Researcher: The target is a nucleotidyltransferase from Ignavibacteriota, or possibly one domain of it, and the binder is a 73-residue minibinder.

Target sequence: MAEIPDNVKNIIEKLISKLEINQIRIDKAILFGSYAEGKYDEWSDIDLALVSKDFSGSRFYDNLKVLDAALDIDSGISPMTYLPDDFTPDNLFVRDILRKGIQIR

Starting binder: FKISSEEFRGLSPPQQKIVQLFRIVEFQADRLTIKLYKLFRRKDLSEEEREKKMREIVEDIGKKFLEDVKKVL

Backbone model:
């Protein structure tokens, strides 16, 4: 049973709620990186893939917009945004996220 | 850089490898900008601490880039 700290799960759920209040419906939220691999400490970033059809499709813009929302909640969140059409296993990184990640939503 | 799943699957194997290499560059650039943006917003660091963290970020990105390139056959 893969377990993440309750505070990390709570931080992610707060972010999702904040984004949805702002009209960004989150289709998938997947924790990846050190937290998903069990190789984290208290200084580790919370690497979070977010999939939404409501993102603009400019990953730079979408990442920064989400990051501004996240920093009000916790400074450790490192978001990576995707449109559903871009979140497919033919992309090596998406494949790794789908294989190794912990799906929160 | 955008390519549909159908377009990707229609590429030859060496073309698919080049697409994956480009995706590695994009992913690491996104990580770098996120990490640097967070660093630039911190007000609690001395100049020396900021320089050390910047070096750590660049070194981590480089290490991850090499790891990712090895995944492309």
């Amino acid at each position: 049973m893969a377990e993440i700290p309750d505070n990390v799960k709570n931080i992610i759920e707060k972010l999702i709620s904040k984004l949805e209040i702002n009209q960004i419906r989150i289709d998938k939220a997947i924790l990846f990186g050190s937290y998903a691999e069990g190789k984290y400490d208290e200084w580790s970033d919370i690497d979070l893939a977010l999939v939404s059809k409501d993102f603009s499709g400019s990953r730079f813009y979408d990442n920064l917009k989400v990051l501004d929302a996240a920093l009000d909640i916790d400074s450790g969140i490192s978001p990576m945004t995707y449109l559903p059409d871009d979140f497919t296993p033919d992309n090596l990184f998406v494949r790794d996220i789908l294989r190794k990640g912990i799906q929160i939503r | 850089f955008k390519i549909s799943s159908e377009e990707f699957r229609g590429l030859s194997p060496p073309q698919q490898k080049i697409v994956q290499l480009f995706r590695i560059v994009e992913f690491q650039a996104d990580r770098l900008t996120i990490k640097l943006y967070k660093l630039f917003r911190r007000k609690d660091l001395s100049e020396e601490e900021r320089e050390k963290k910047m070096r750590e970020i660049v070194e981590d990105i480089g290490k991850k880039f090499l790891e990712d390139v090895k995944k492309v056959l």

How does the binder sit?

Modeller: The structures here, and every verdict on whether a change alters binding, come from computation rather than measurement. The binder's second helix lies across the target, meeting hydrophobic residues such as F32, L64, L67, M80 and F93 and charged ones such as D45, R59 and D68. Its first helix reaches the target loop holding T88 and D90, and its third lies by target F93 and D96. The best design so far serves as the template for each mutant.

Researcher: What does K35Q do, in the second helix?

Modeller: Binder K35 forms a salt bridge with target D45. Predicted binding is about the same with glutamine, so the template stays. Q35 hydrogen-bonds to target D45 and S78, which may make up for the lost charge pair.

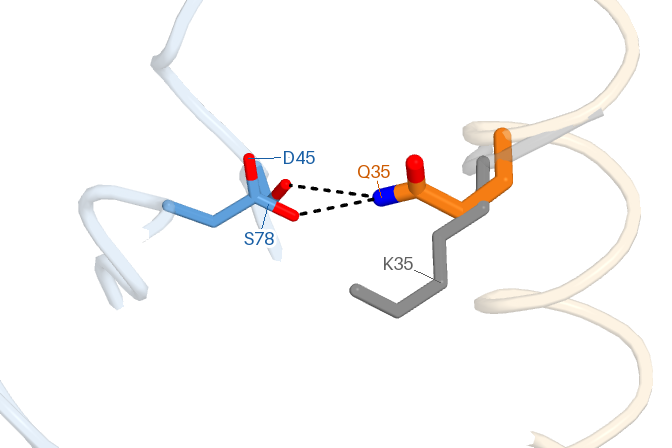
K35Q beside target D45 and S78, with the old side chain gray, the new one orange and target residues blue. Here and below, any dashes link polar atoms that lie close in one sampled model; some don't hold up in repeat predictions, and the text doesn't count them.

Researcher: And F27W, in the middle of that helix?

Modeller: Binder F27 rests against target F32, M80 and F93. The modelled interface improves greatly, and this mutant becomes the template. W27 keeps those partners and reaches target I97, so the larger ring probably fills the hydrophobic patch more completely. Binder T33 also gains contact with target L64, while binder K71 loses its salt bridge to target D96.

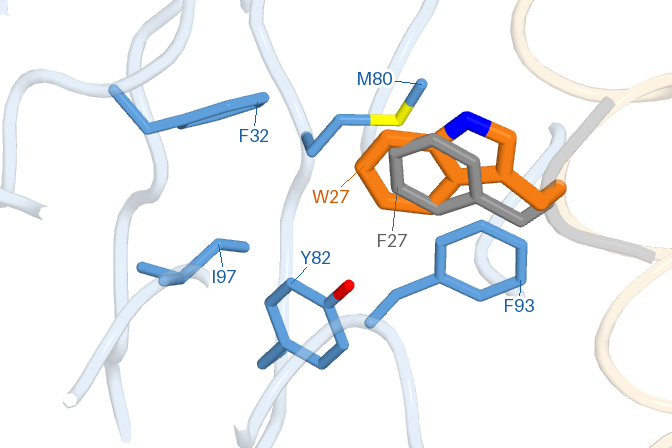
F27W among target F32, M80, Y82, F93 and I97.

Researcher: What about R23W, I24V, W27Y and K52R together?

Modeller: Binder R23 hydrogen-bonds to the backbone of target D90 and touches N91. Binder I24 contacts target F93, W27 sits in its patch, and K52 has no steady partner. This mutant scores below the template and is dropped. W23 lies against target D90 and N91, V24 keeps F93, and R52 stays free. Y27 loses target F32 and I97, a plausible cause, though four simultaneous replacements leave that uncertain.

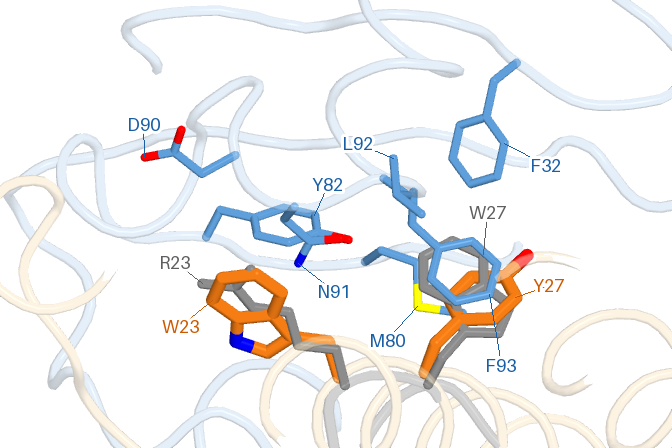
W27Y and R23W with target F32, M80, Y82, D90, N91, L92 and F93.

Researcher: How does D30A fare?

Modeller: Binder D30 touches target M80 and makes a salt bridge with R59. Alanine leaves predicted binding essentially unchanged and is not adopted. A30 contacts target F60 and M80, while binder E26 takes over the bridge to R59, which may cushion the loss.

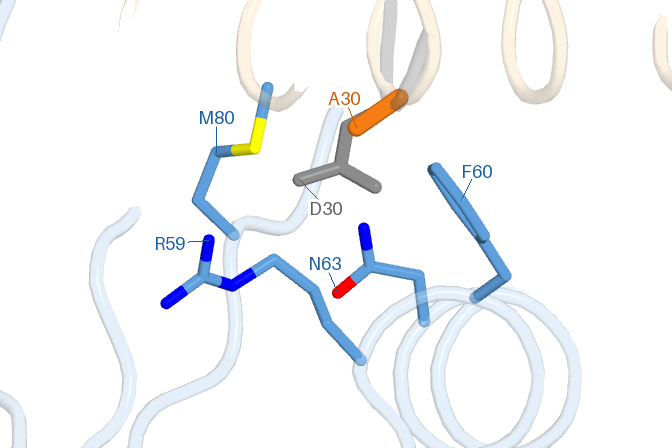
D30A near target R59, F60, N63 and M80.

Researcher: Suppose we combine K2R, R23W, I34V and K71R.

Modeller: Binder K2, in the opening loop, only grazes the target around D86, and K71, in the third helix, has no lasting contact. Binder R23 meets target D90 and N91, while I34 lies on L67, S78, P79 and M80. Predicted binding is stronger, and all four replacements enter the template. R2 forms a salt bridge with target D86, R71 with D96, and binder E26 with R59. W23 covers target D90 and N91, and V34 gives up M80. The added charge pairs and the broad ring could both contribute, but their effects are not separated.

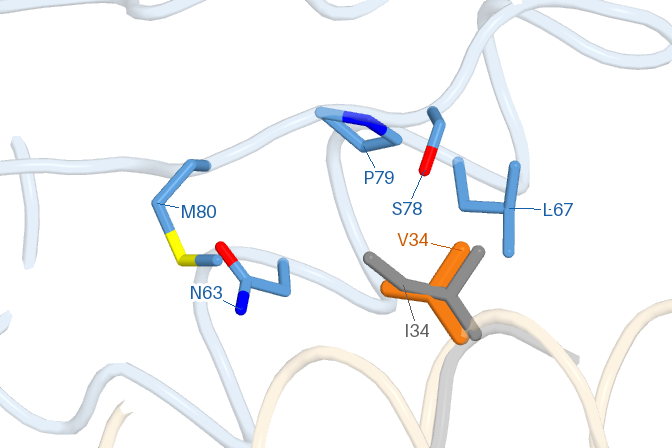
I34V with target N63, L67, S78, P79 and M80.

Researcher: What happens with W23R and D30G?

Modeller: Binder W23 rests on target D90 and N91, and D30 engages R59 and M80. The pair is predicted to diminish binding, so neither is kept. R23 makes a salt bridge and a backbone hydrogen bond with target D90, but G30 scarcely reaches the target. Since alanine is tolerated at 30, losing the tryptophan may be the cause, although glycine can also destabilize a helix.

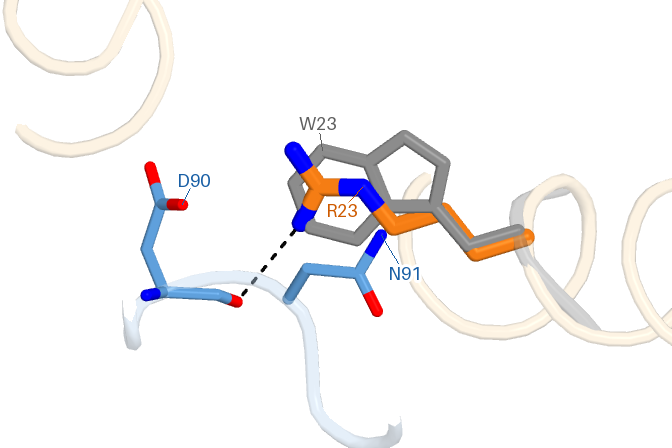
W23R beside target D90 and N91.

Researcher: And R9E, W27Q, R31K and Y37W?

Modeller: Binder R9, in the first helix, pairs with target D90. Binder W27 occupies the hydrophobic patch, R31 touches target M80, and Y37 lies along L64, L67 and D68. The modelled interface deteriorates sharply, and the template stands. E9 puts a negative charge beside target D90. Q27 hydrogen-bonds to target R59 and Y82 but retains only F93 from the patch. K31 and W37 keep most of the old contacts, so repulsion and lost hydrophobic packing are the likelier causes.

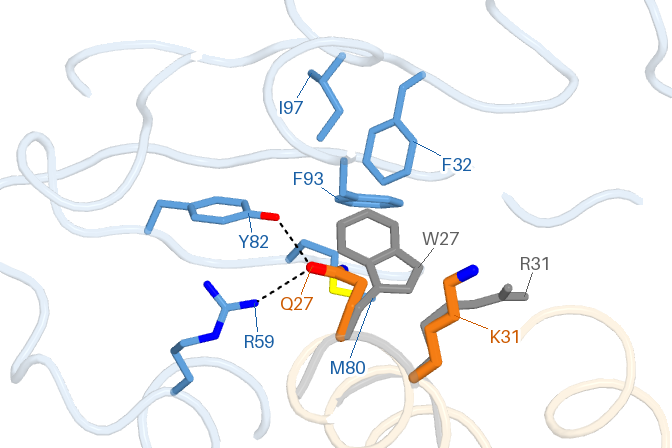
W27Q and R31K with target F32, R59, M80, Y82, F93 and I97.

Researcher: What do I24T and F40M do?

Modeller: Binder I24 touches target F93, while F40 has no consistent partner. This mutant scores level with the template and is set aside. T24 still reaches target F93 and M40 stays out of contact, suggesting that a smaller branched side chain suffices at 24. Binder T33 loses target L64 and binder V34 loses P79, with no apparent cost.

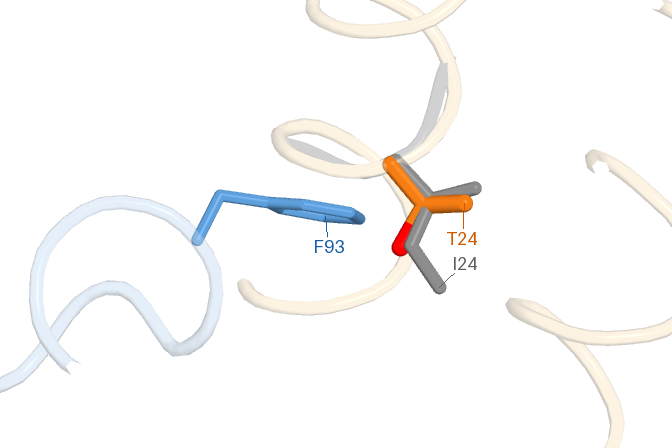
I24T next to target F93.

Researcher: What about W27F alone?

Modeller: Binder W27 contacts target F32, M80, F93 and I97. Predicted binding is much weaker with phenylalanine, so tryptophan stays. F27 falls short of target I97, and the contacts with L64 and P79 go too. Those two also disappear in the previous mutant without penalty, which points to the poorer filling of the patch.

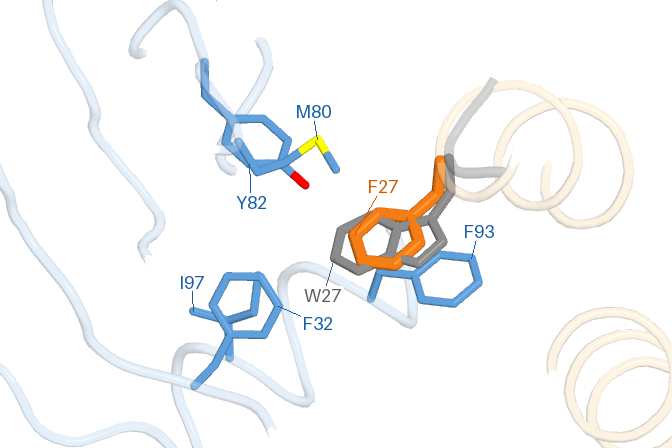
W27F among target F32, M80, Y82, F93 and I97.

Researcher: How about R9L with W23T?

Modeller: Both old residues meet target D90, R9 through a salt bridge and W23 by packing that extends to N91. These replacements are expected to hurt considerably and are discarded. L9 finds no steady partner, and T23 touches target F93 instead. Binder F8 and Q20 also lose D90, so the hold on this target loop seems to loosen as a whole.

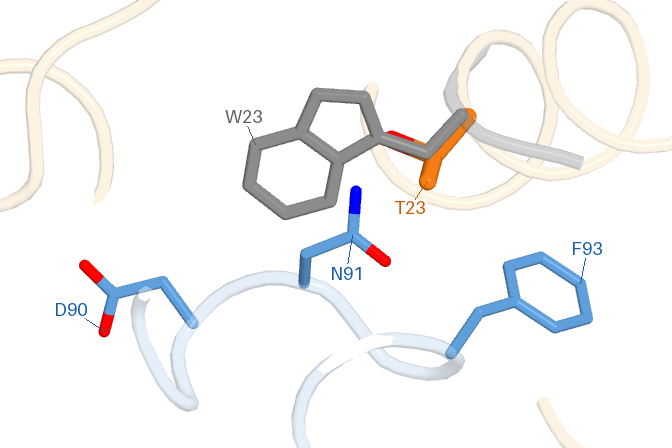
W23T with target D90, N91 and F93.

Researcher: And F8Y, I24V, W27Y and binder D68S?

Modeller: Binder F8 leans on target D90, binder I24 and D68 both touch target F93, and W27 fills the patch. The modelled interface deteriorates, so nothing carries forward. Y8, V24 and S68 keep their partners, whereas Y27 again misses target F32 and I97, making it the leading suspect.

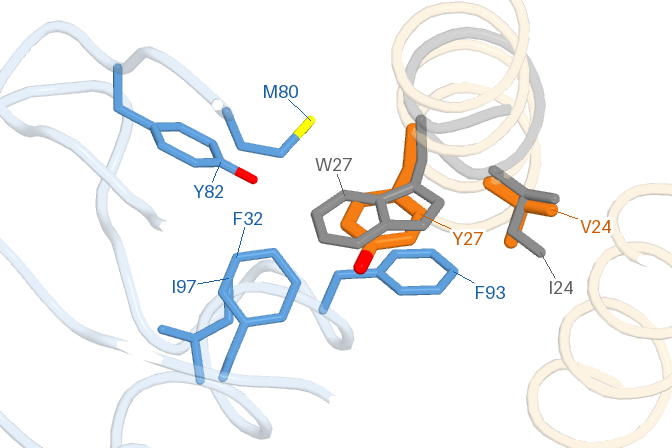
W27Y and I24V with target F32, M80, Y82, F93 and I97.

Researcher: What comes of R2K, W27F, V34I and K35E?

Modeller: Binder R2 pairs with target D86 and K35 with D45. Binder V34 lies on target L67, S78 and P79, and W27 spans the patch out to I97. The mutant scores below the template, which remains. K2 and I34 preserve the old contacts. F27 loses target I97, and E35 brings like charge near D45 while hydrogen-bonding to S78. W27F is already predicted to hurt by itself, so this says little about the cost of E35.

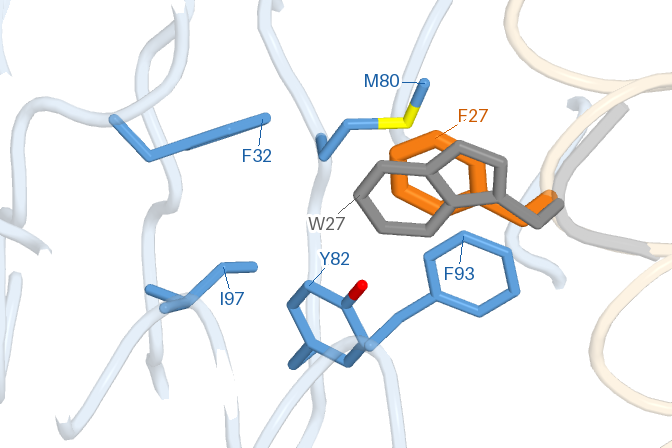
W27F beside target F32, M80, Y82, F93 and I97.

Researcher: Take W23Q, I24T, W27Y and V34I.

Modeller: Binder W23 covers target D90 and N91, I24 and W27 share F93, and V34 sits by L67, S78 and P79. Predicted binding is far weaker, and the mutant is dropped. Q23 keeps only target N91, and Y27 only M80 and F93. T24 retains F93, while I34 trades P79 for M80. Removing both large rings probably strips packing from two neighbouring sites.

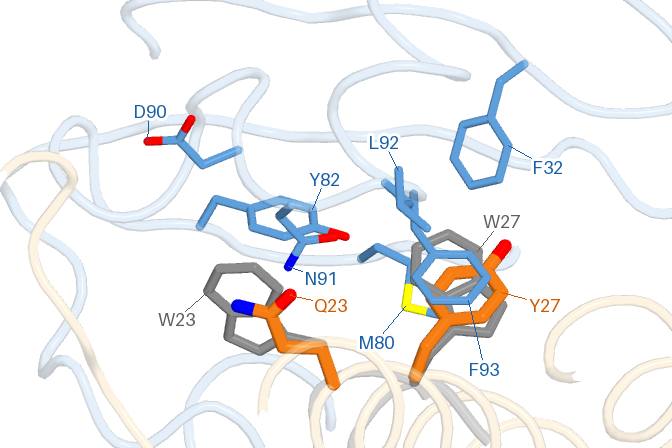
W27Y and W23Q with target F32, M80, Y82, D90, N91, L92 and F93.

Researcher: What does K35H do?

Modeller: Binder K35 has its salt bridge to target D45. Histidine makes no real difference to predicted binding, and the template keeps lysine. H35 hardly touches target D45 or S78, so the bridge appears dispensable even without the hydrogen bonds glutamine offers.

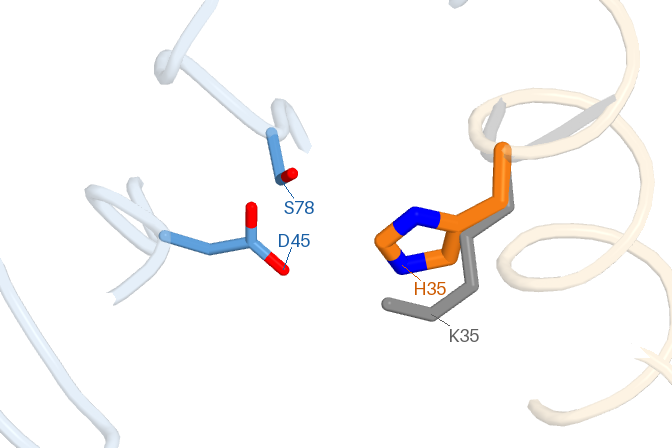
K35H near target D45 and S78.

Researcher: And F8Y with K38D?

Modeller: Binder F8 rests on target D90. Binder K38 pairs with target D45, touches L67 and hydrogen-bonds to the backbone of S75 and I77. The combination is expected to hurt and is not kept. Y8 holds its contact, but D38 only brushes target L67 and S75. A short, acidic side chain cannot stand in for lysine among those oxygen atoms, which is the likely explanation.

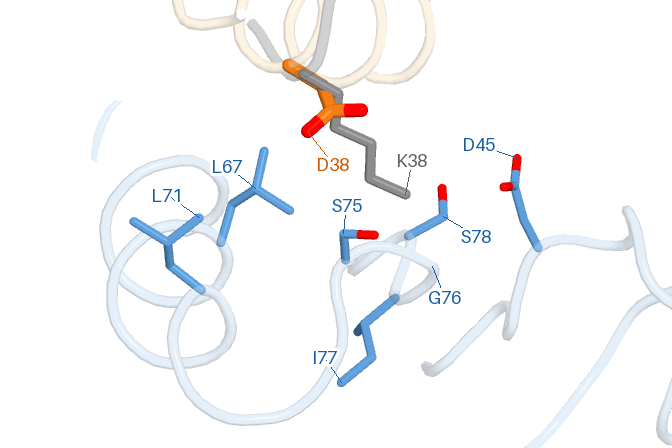
K38D with target D45, L67, L71, S75, G76, I77 and S78.

Researcher: How do Q20A and V34T fare?

Modeller: Binder Q20, in the second helix, hydrogen-bonds to the backbone of target D90 and L92 and packs against L92. Binder V34 touches target L67, S78 and P79. The pair is predicted to boost binding and joins the template. A20 barely reaches target L92, and T34 keeps L67 and S78. Binder S5 gains a hydrogen bond to target T88, and binder Y37 gains contact with L71. With other contacts lost, these shifts do not clearly explain the gain, and neither replacement can be credited alone.

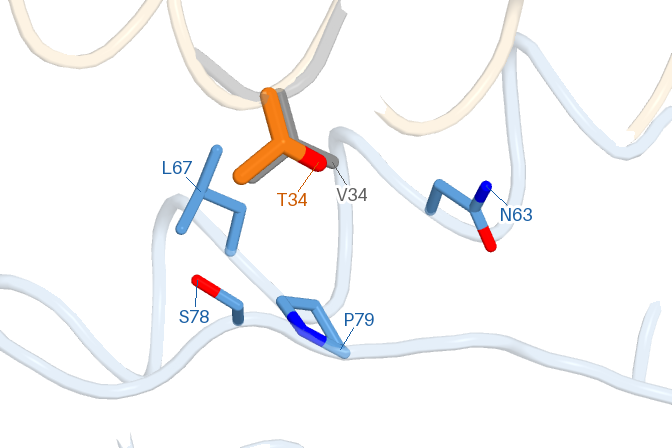
V34T with target N63, L67, S78 and P79.

Researcher: What about S5F, F8N, I24K and R41V?

Modeller: Binder S5 hydrogen-bonds to target T88, F8 touches D90, I24 touches F93, and R41 pairs with target D68 while lying against L71. This mutant scores far below the template and is rejected. The prediction cannot place it reliably, so its contacts are unknown. Disturbing several separated sites at once may be responsible.

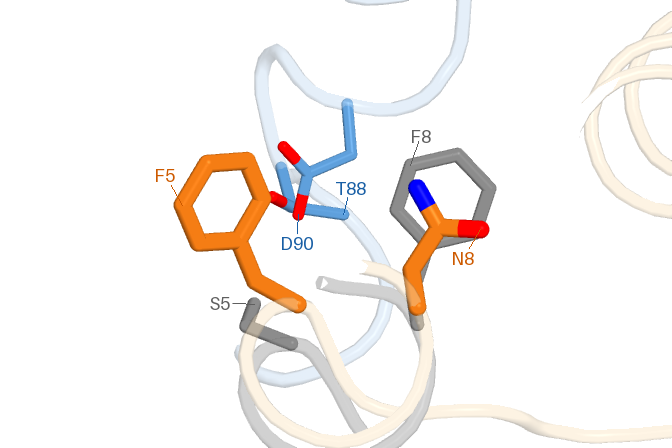
S5F and F8N near target T88 and D90, with the mutant laid onto the template's pose.

Researcher: Which design comes out best overall?

Modeller: It is the one carrying K2R, Q20A, R23W, F27W, I34T and K71R. Its interface is modelled with confidence, and its predicted binding is far stronger than that of the starting design.

Its sequence: FRISSEEFRGLSPPQQKIVALFWIVEWQADRLTTKLYKLFRRKDLSEEEREKKMREIVEDIGKKFLEDVKRVL

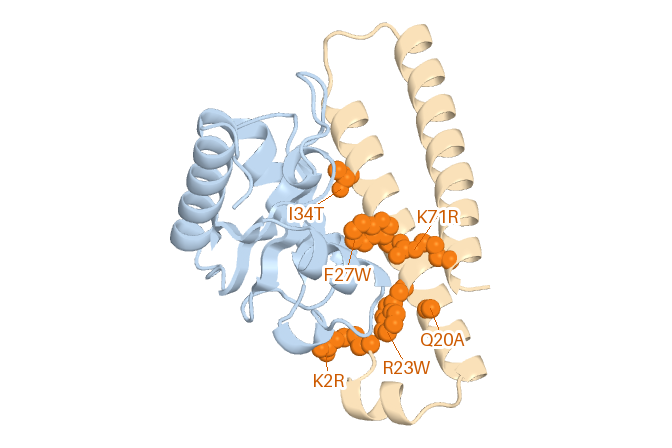
The final complex, with the target pale blue, the binder pale orange and side chains that differ from the start as orange spheres.

Researcher: So what does this target want from a binder?

Modeller: Most clearly, the predictions favor tryptophan at binder position 27, spanning target F32, M80, F93 and I97. On evidence from combined replacements, they also favor tryptophan at 23 and arginine at 9 against the target's D90 loop, and lysine at 38 for target D45 and the nearby backbone. The best design adds arginines at 2, 41 and 71 facing target D86, D68 and D96, and tyrosine at 37 along target L64, L67 and L71, though none is tested alone.

Small side chains suit binder positions 20 and 34 when introduced together. Position 24 tolerates threonine, 30 alanine, and 35 glutamine or histidine. The predictions argue against smaller rings or glutamine at 27 and, less conclusively, against giving up the ring at 23 or placing acids at 9 or 38, where the target is already negatively charged.